User: The target is UPF0102 protein SAMN02745178_01131, from Clostridia.

Target sequence: MTDVGRTGEAVAAKYYQQRGWLLLNHNYRTRLGELDLILYKENTLVFAEVKTRTGAMLDRPAAAVDARKQNRLILAAQQYLQHSPYRDAAIRFDVVEVTPAARGWQVHCIPGAFEC

Starting minibinder sequence: VSNVLEFPDADGRPVRYPRLASARQLRMVVRWTDAILARLAADPGADPEEVADVREYRRQLTA

Modelled complex:
């Protein structure tokens, strides 16, 4: 993972934590998929995919999370739930775009970006 | 004892997962996995090893 990618994930994690979300885990990896951030608030688990865009990437349209990536995110979330005490929580998948701004970083959160 | 699944981690090491205690959660996870398998079957670019891994995981959910 690049220094830019690590920065974007840290920025995204802070975005959620400032809004009262508890960061349960980050960079959760399984054989079937990976999760960038795992967050909890008020009986809701959020699995967030962080997309950091800088430099030449800013000149291109933001890419959606493709179906193969969605599959991998869903499978990793399922495996997390098997070890989790949060068995009755609502489940939500977010996409978080992190881009440079005049003063630091801009975060664009897309809550519930896709459904299972 | 058959109250656990055994499935490899990202590095290929076996990991034991407790079976989901909730029938509701098990139905949800089975439904999600079956939907993913249907998408993989319709995807000519799907990685055969990924498909095999998801099929084995699916088999173990209800074994």
């Amino acid at each position: 993972m690049t220094d830019v990618g690590r920065t974007g994930e840290a920025v995204a994690a802070k975005y959620y934590q400032q809004r009262g979300w508890l960061l349960l885990n980050h960079n959760y990896r399984t054989r079937l998929g990976e999760l960038d951030l795992i967050l909890y608030k008020e009986n809701t688990l959020v699995f967030a995919e962080v997309k950091t865009r800088t430099g030449a990437m800013l000149d291109r349209p933001a890419a959606a999370v493709d179906a193969r990536k969605q599959n991998r995110l869903i499978l990793a979330a399922q495996q997390y739930l098997q070890h989790s005490p949060y068995r009755d929580a609502a489940i939500r998948f977010d996409v978080v775009e992190v881009t440079p701004a005049a003063r630091g970083w801009q975060v664009h959160c897309i809550p519930g970006a896709f459904e299972c | 004892v058959s109250n656990v699944l055994e499935f490899p981690d990202a590095d290929g090491r076996p990991v034991r997962y407790p079976r989901l205690a909730s029938a509701r959660q098990l139905r949800m996870v089975v439904r999600w996995t079956d939907a993913i398998l249907a998408r993989l079957a319709a995807d000519p670019g799907a990685d055969p090893e990924e498909v095999a891994d998801v099929r084995e995981y699916r088999r173990q959910l209800t074994a």

Expert: All structures and binding effects discussed here come from computation, not from experiment.

User: The binder's Val29, in helix 1, rests against target Gln78. What does V29L do?

Expert: It is predicted to destabilize the complex. Leu29 adds a backbone hydrogen bond with Gln78 and reaches Gln82, but the binder's Phe7 and Tyr17 lose contacts. The bulkier side chain may ease the binder's strands away from the target.

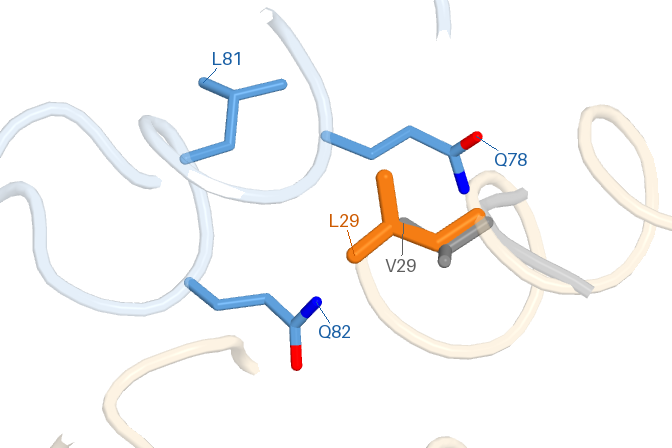
V29L near target Gln78, Leu81 and Gln82, with the old side chain gray, the new one orange and target residues blue. Only one of the repeated predictions is pictured each time, with dashes for its possible hydrogen bonds; the discussion ignores those that don't recur across predictions.

User: What about F7N, R24D and T33L together? Phe7 lies against target Arg31 and Leu32, Arg24 hydrogen-bonds to the Arg87 backbone, and Thr33 to Gln78.

Expert: Computed binding drops sharply, and the mutant has no reliable placement. Losing an aromatic ring, reversing a charge or removing a hydroxyl could each contribute.

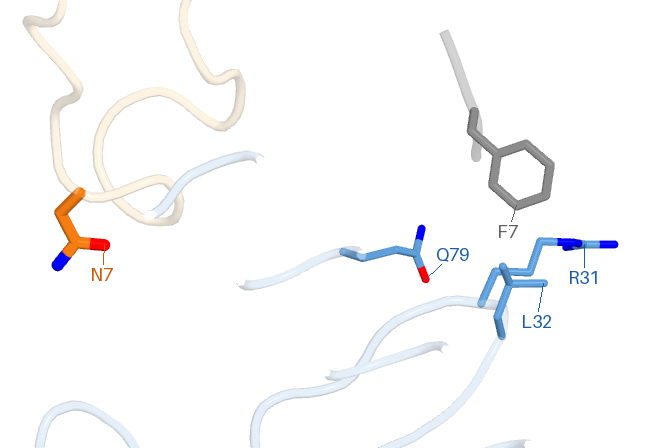
F7N laid onto the parent's pose, with target Arg31, Leu32 and Gln79.

User: Met28, in helix 1, only grazes target Leu81. How does M28Q fare?

Expert: It is predicted to be deleterious. Gln28 makes no lasting target contact, although binder Arg24 gains a salt bridge to Asp88. Even slight nonpolar cover for Leu81 may matter.

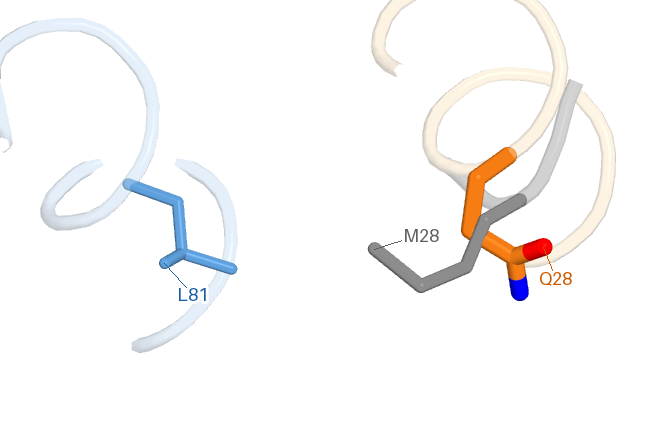
M28Q beside target Leu81.

User: Consider I36T, E50M and Y57M. Ile36 sits against target Asn71, Ile74 and Leu75, Glu50 brushes Arg72, and Tyr57 contacts Leu32 and Gln79 while hydrogen-bonding to Gln82.

Expert: The set is predicted to destabilize the complex severely, leaving its arrangement uncertain. A polar group at 36 and the missing ring and hydroxyl at 57 are both plausible causes.

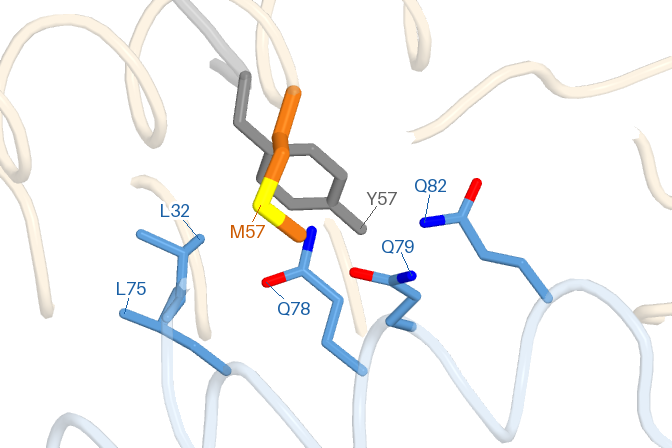
Y57M with target Leu32, Leu75, Gln78, Gln79 and Gln82.

User: And Y17V, T33S and D43P? Tyr17, on strand 2, hydrogen-bonds to target Gln79 and touches Gln82 and His83. Thr33 bonds to Gln78, and Asp43 forms a salt bridge with Arg68.

Expert: Computed binding falls steeply, with no dependable binding mode. Valine cannot match tyrosine's reach and proline cannot form a salt bridge, but this mutant does not separate the effects.

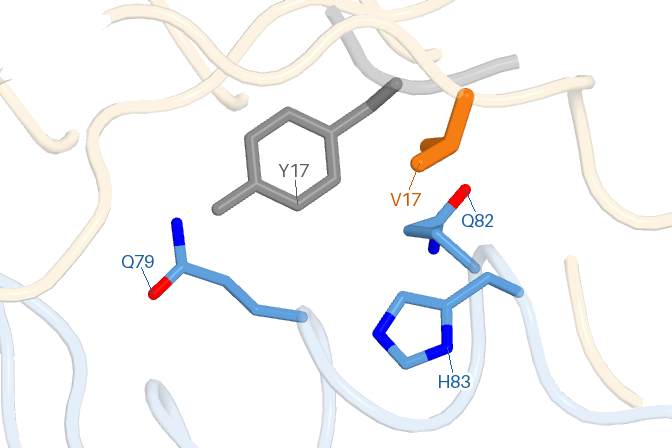
Y17V with target Gln79, Gln82 and His83.

User: Another mutant combines Y17T, P18D and A46K. Tyr17 spans target Gln79, Gln82 and His83, Pro18 lightly meets the latter two, and Ala46 skims Arg68.

Expert: It is predicted to be strongly deleterious, and its position on the target is unresolved. Losing the tyrosine is again a suspect, as is placing lysine near the positively charged Arg68.

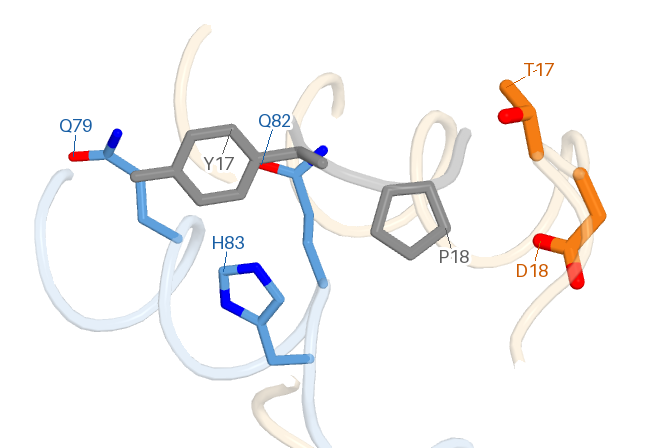
Y17T and P18D laid onto the parent's pose, with target Gln79, Gln82 and His83.

User: What does I36T do alone, where isoleucine meets target Asn71, Ile74 and Leu75?

Expert: Computed binding goes far down, and no trustworthy pose emerges. Threonine probably puts a hydroxyl against the nonpolar Ile74 and Leu75, where shedding water is costly. This substitution could by itself account for the result of the earlier mutant containing it.

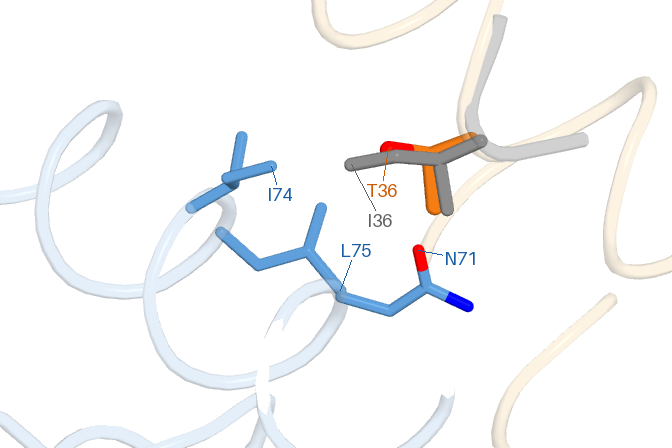
I36T with target Asn71, Ile74 and Leu75.

User: How about F7D, D9W and Y17N? Phe7 covers target Arg31 and Leu32, Asp9 just reaches Arg31, and Tyr17 lies along Gln79, Gln82 and His83.

Expert: They are predicted to destabilize the complex greatly, with no clear docking arrangement. Both strands lose an aromatic ring, which likely matters, though the bulky Trp9 could also interfere.

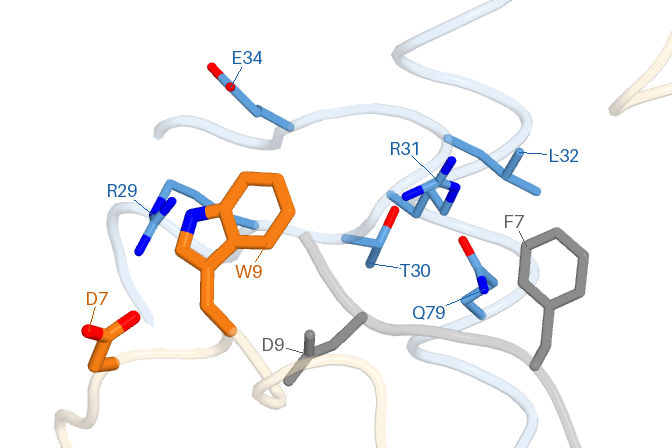
D9W and F7D laid onto the parent's pose, with target residues including Arg29, Arg31 and Leu32.

User: Glu50, in helix 2, makes only glancing contact with target Arg72. What happens with E50Y?

Expert: Computed binding goes up, and this mutant becomes the parent sequence. Tyr50 hydrogen-bonds to the backbone of target Leu32 and nestles against Leu32 and Arg72. Tyrosine seems suited to bridging that loop and helix, with a ring to cover surface and a hydroxyl to reach the backbone.

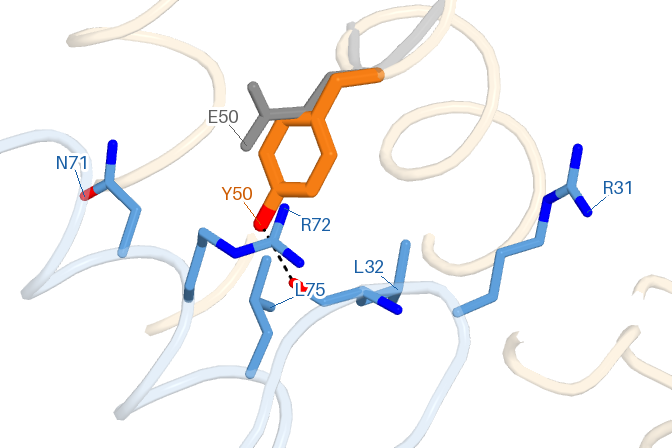
E50Y with target Arg31, Leu32, Asn71, Arg72 and Leu75.

User: Leu20, in a binder loop, leans on target Gln82. What is the effect of L20S?

Expert: It is predicted to be neutral, so the parent sequence stays. Ser20 loses touch with the target and binder Pro18 leaves His83, while binder Ala21 picks up Arg87. The leucine's contact appears dispensable.

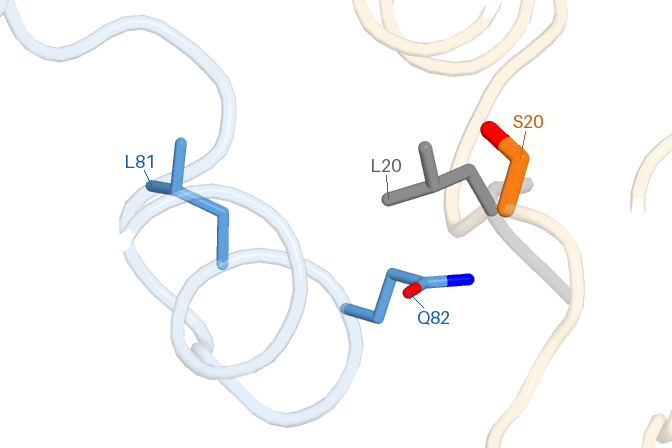
L20S near target Leu81 and Gln82.

User: Take Q25I, W32R and I36V. Gln25 hydrogen-bonds to the backbone of target Arg87, Trp32 lies against Ile74, Gln78, Ile91 and Cys116, and Ile36 against Asn71, Ile74 and Leu75.

Expert: Computed binding hardly moves, and the set is not kept. Ile25 touches Asp88, Arg32 retains those tryptophan partners except Ile74, and Val36 keeps all of isoleucine's. Arginine's long stem may partly replace the ring. Valine is about the size of threonine, suggesting that polarity was the trouble with I36T.

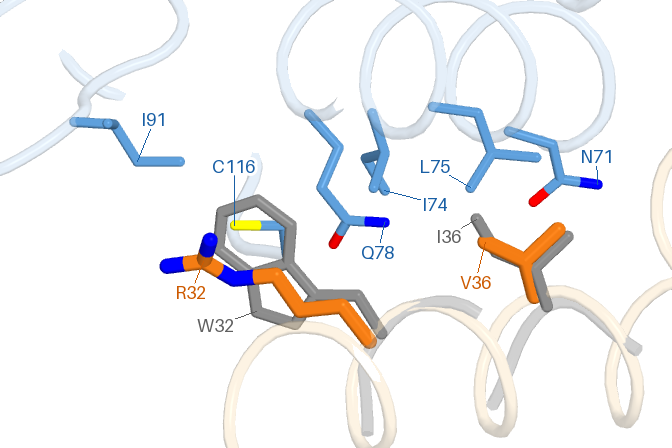
W32R and I36V with target Asn71, Ile74, Leu75, Gln78, Ile91 and Cys116.

User: Val1 has no lasting contact with the target. What does V1M do?

Expert: The prediction is essentially unchanged, and so is the parent sequence. Met1 also stays off the interface, which probably explains this, although binder Pro18 loses a backbone hydrogen bond to Gln82.

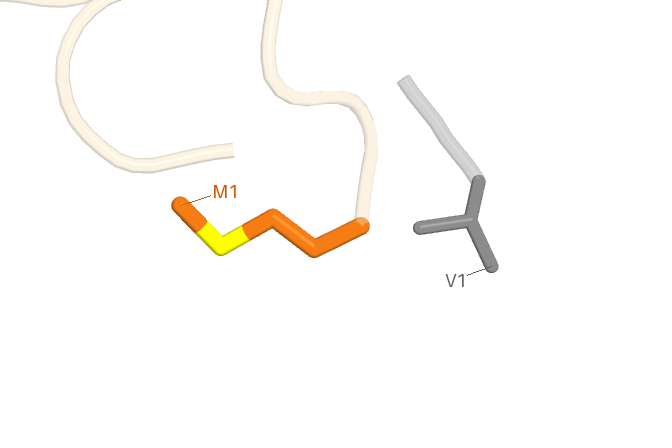
V1M with the old binder laid onto the new pose and no target residue close enough to draw.

User: And A10G? This loop alanine brushes target Arg29, Thr30 and Arg31.

Expert: It is predicted to be deleterious. The binder shifts, Gly10 makes no steady contact, and binder Phe7 and Pro8 come away from the target's Arg31 loop. New hydrogen bonds elsewhere evidently do not compensate. Glycine's flexibility may loosen the turn that positions the strands.

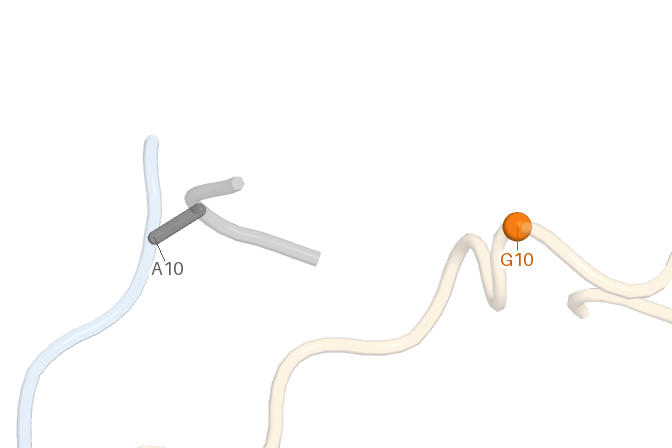
A10G with the old binder laid onto the new pose and no target residue close enough to draw.

User: Asp43, in the loop after helix 1, pairs with target Arg68. How does D43Y compare?

Expert: Computed binding goes down. Tyr43 rests against Arg68, but the salt bridge is gone, as is the backbone hydrogen bond from binder Gly45. A ring appears to be a poor exchange for negative charge here.

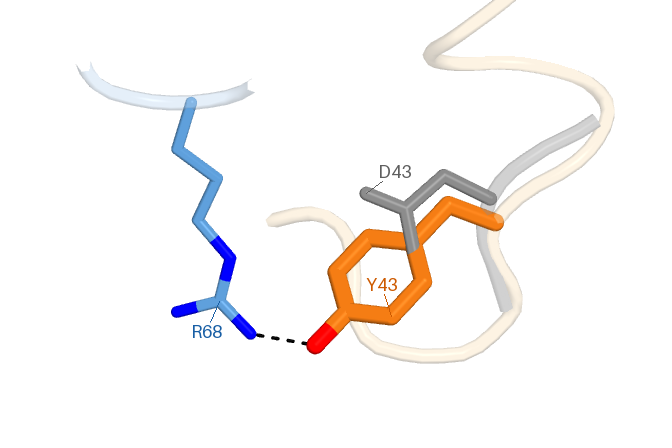
D43Y beside target Arg68.

User: What about V29T, where valine touches target Gln78?

Expert: It is predicted to be neutral and is not carried forward. Thr29 keeps that contact, while binder Glu49 gains a salt bridge to Arg31 and binder Gln25 loses its bond to Arg87. Unlike position 36, this site faces a polar partner, which may be why a hydroxyl is tolerated.

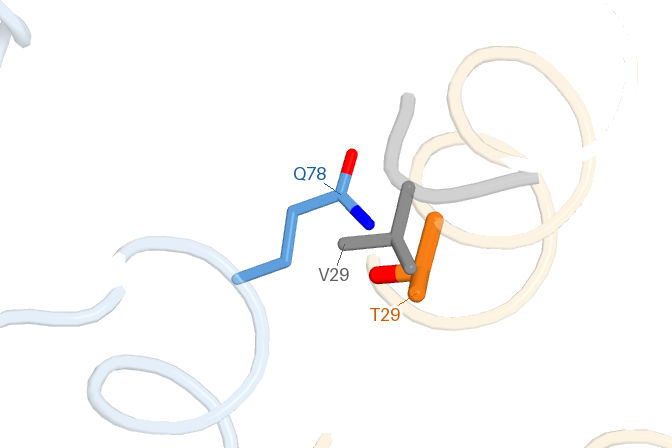
V29T beside target Gln78.

User: Suppose P14I, V29Q and I36V are combined. Pro14 is off the interface, Val29 meets target Gln78, and Ile36 meets Asn71, Ile74 and Leu75.

Expert: The combination is predicted to stabilize the complex and becomes the parent sequence. Ile14 remains off the interface, Gln29 adds a backbone hydrogen bond with Gln78, and Val36 keeps the same partners. Binder Trp32, Thr33 and Arg39 newly reach Phe93, Leu75 and Gln70, respectively, so helix 1 may sit more snugly. No single substitution can be credited, and Leu29 made a similar bond without benefit.

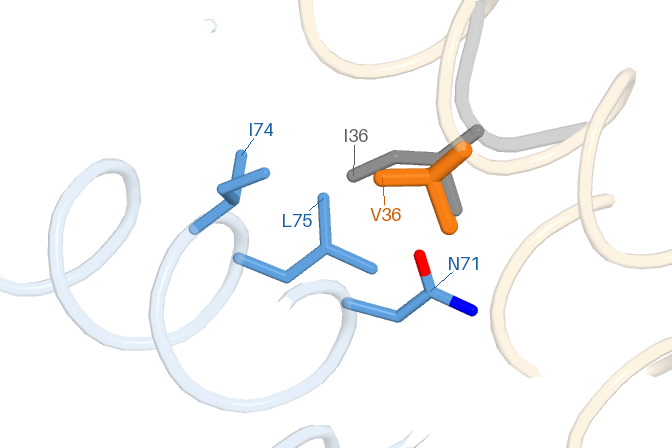
I36V with target Asn71, Ile74 and Leu75.

User: What do L20S, Q25I and A35R do? In this parent, Leu20 contacts target Gln82 and Arg87, Gln25 grazes Arg87 and Asp88, and Ala35 has no regular partner.

Expert: They are predicted to be beneficial, and all three enter the parent sequence. Ser20 gives up its contacts, Ile25 settles against Arg87, and Arg35 lies along Cys116 and hydrogen-bonds to its backbone. Arginine's reach to the end of the target chain is a plausible source of the gain, but it is not tested alone.

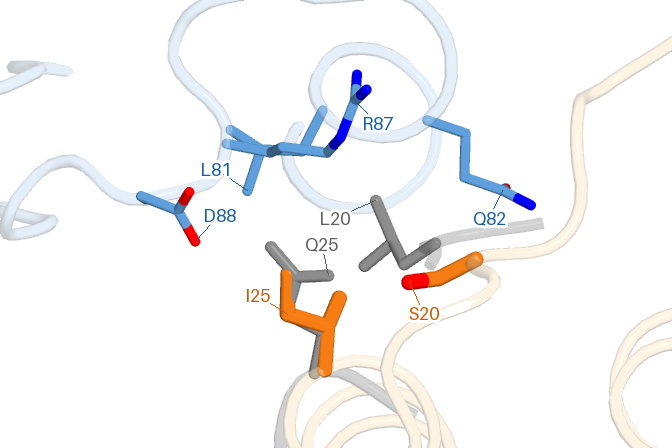
Q25I and L20S with target Leu81, Gln82, Arg87 and Asp88.

User: How about L5I, A21G and W32R? Leu5 skims target Gln82, Ala21 is clear of the target, and Trp32 now contacts Ile74, Gln78, Leu81, Ile91, Phe93 and Cys116.

Expert: Computed binding stays about level, and the parent sequence is retained. Ile5 and Gly21 change little locally. Arg32 only brushes part of the tryptophan's site, and binder Ile25 and Arg35 lose contacts. The contacts do not explain why this costs so little.

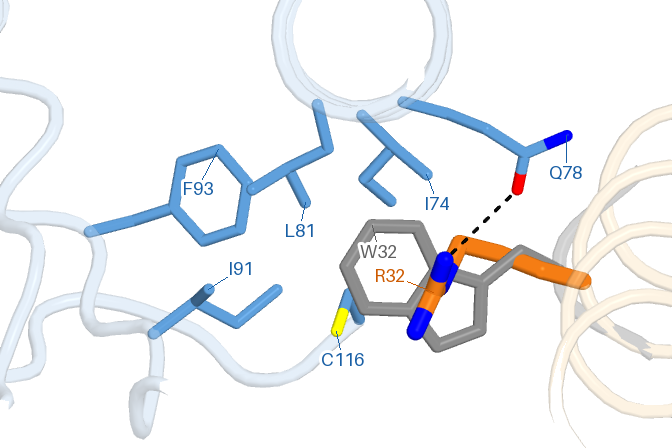
W32R with target Ile74, Gln78, Leu81, Ile91, Phe93 and Cys116.

User: And L5I and W32R with E56L? Leu5 again skims target Gln82, Trp32 fills the patch around Ile74 and Phe93, and Glu56 has no steady partner.

Expert: This mutant is predicted to destabilize the complex. The binder shifts, Arg32 holds only Cys116, and neither Ile5 nor Leu56 engages the target. Binder Phe7 and Pro8 leave the Arg31 loop. Since L5I and W32R were tolerated alongside A21G, the loss may reflect E56L or this particular combination.

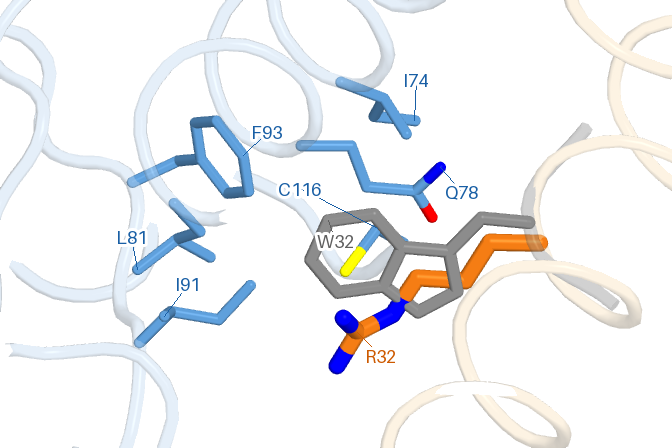
W32R in this mutant, with target Ile74, Gln78, Leu81, Ile91, Phe93 and Cys116.

User: Which design is best overall?

Expert: The one carrying P14I, L20S, Q25I, V29Q, A35R, I36V and E50Y. Its predicted binding is far better than that of the starting design, and its interface is modelled with confidence.

Final sequence: VSNVLEFPDADGRIVRYPRSASARILRMQVRWTDRVLARLAADPGADPEYVADVREYRRQLTA

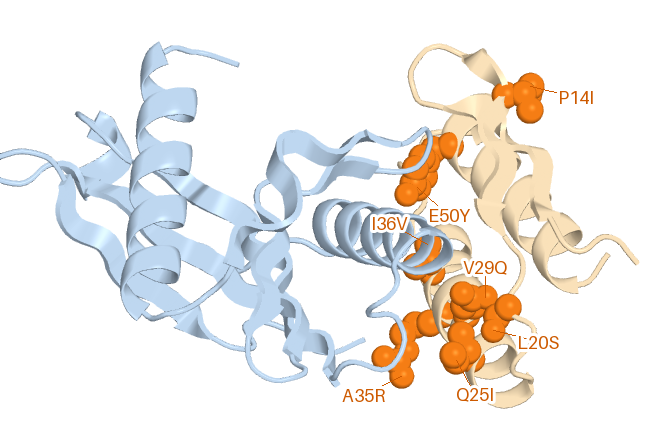
The whole final complex, with the target pale blue, the binder pale orange and side chains that differ from the start as orange spheres.

User: What does this target want from a binder?

Expert: The predictions favor a nonpolar side chain, valine or isoleucine, at binder position 36, against target Ile74 and Leu75. Tryptophan at 32 covers the neighboring hydrophobic patch most fully, though arginine is sometimes tolerated. Tyrosine at 50, reaching the target's Leu32 backbone, is the one gain traced to a single substitution.

Around these, the predictions favor aspartate at 43 for target Arg68, methionine over glutamine at 28, and alanine over glycine at 10. The best design also sets Gln29 and Thr33 against target Gln78, Arg35 against Cys116, Arg39 against Gln70 and Asn71, and Asp53 against Arg31, although their separate contributions are unknown. Positions 1 and 20 appear permissive.

The binder's aromatic Phe7, Tyr17 and Tyr57 look worth keeping, since every mutant replacing one has much weaker predicted binding, though always with other substitutions present. The predictions argue against a polar side chain at 36, leucine at 29, and changes that pull the binder's strands away from the target's Arg31 loop.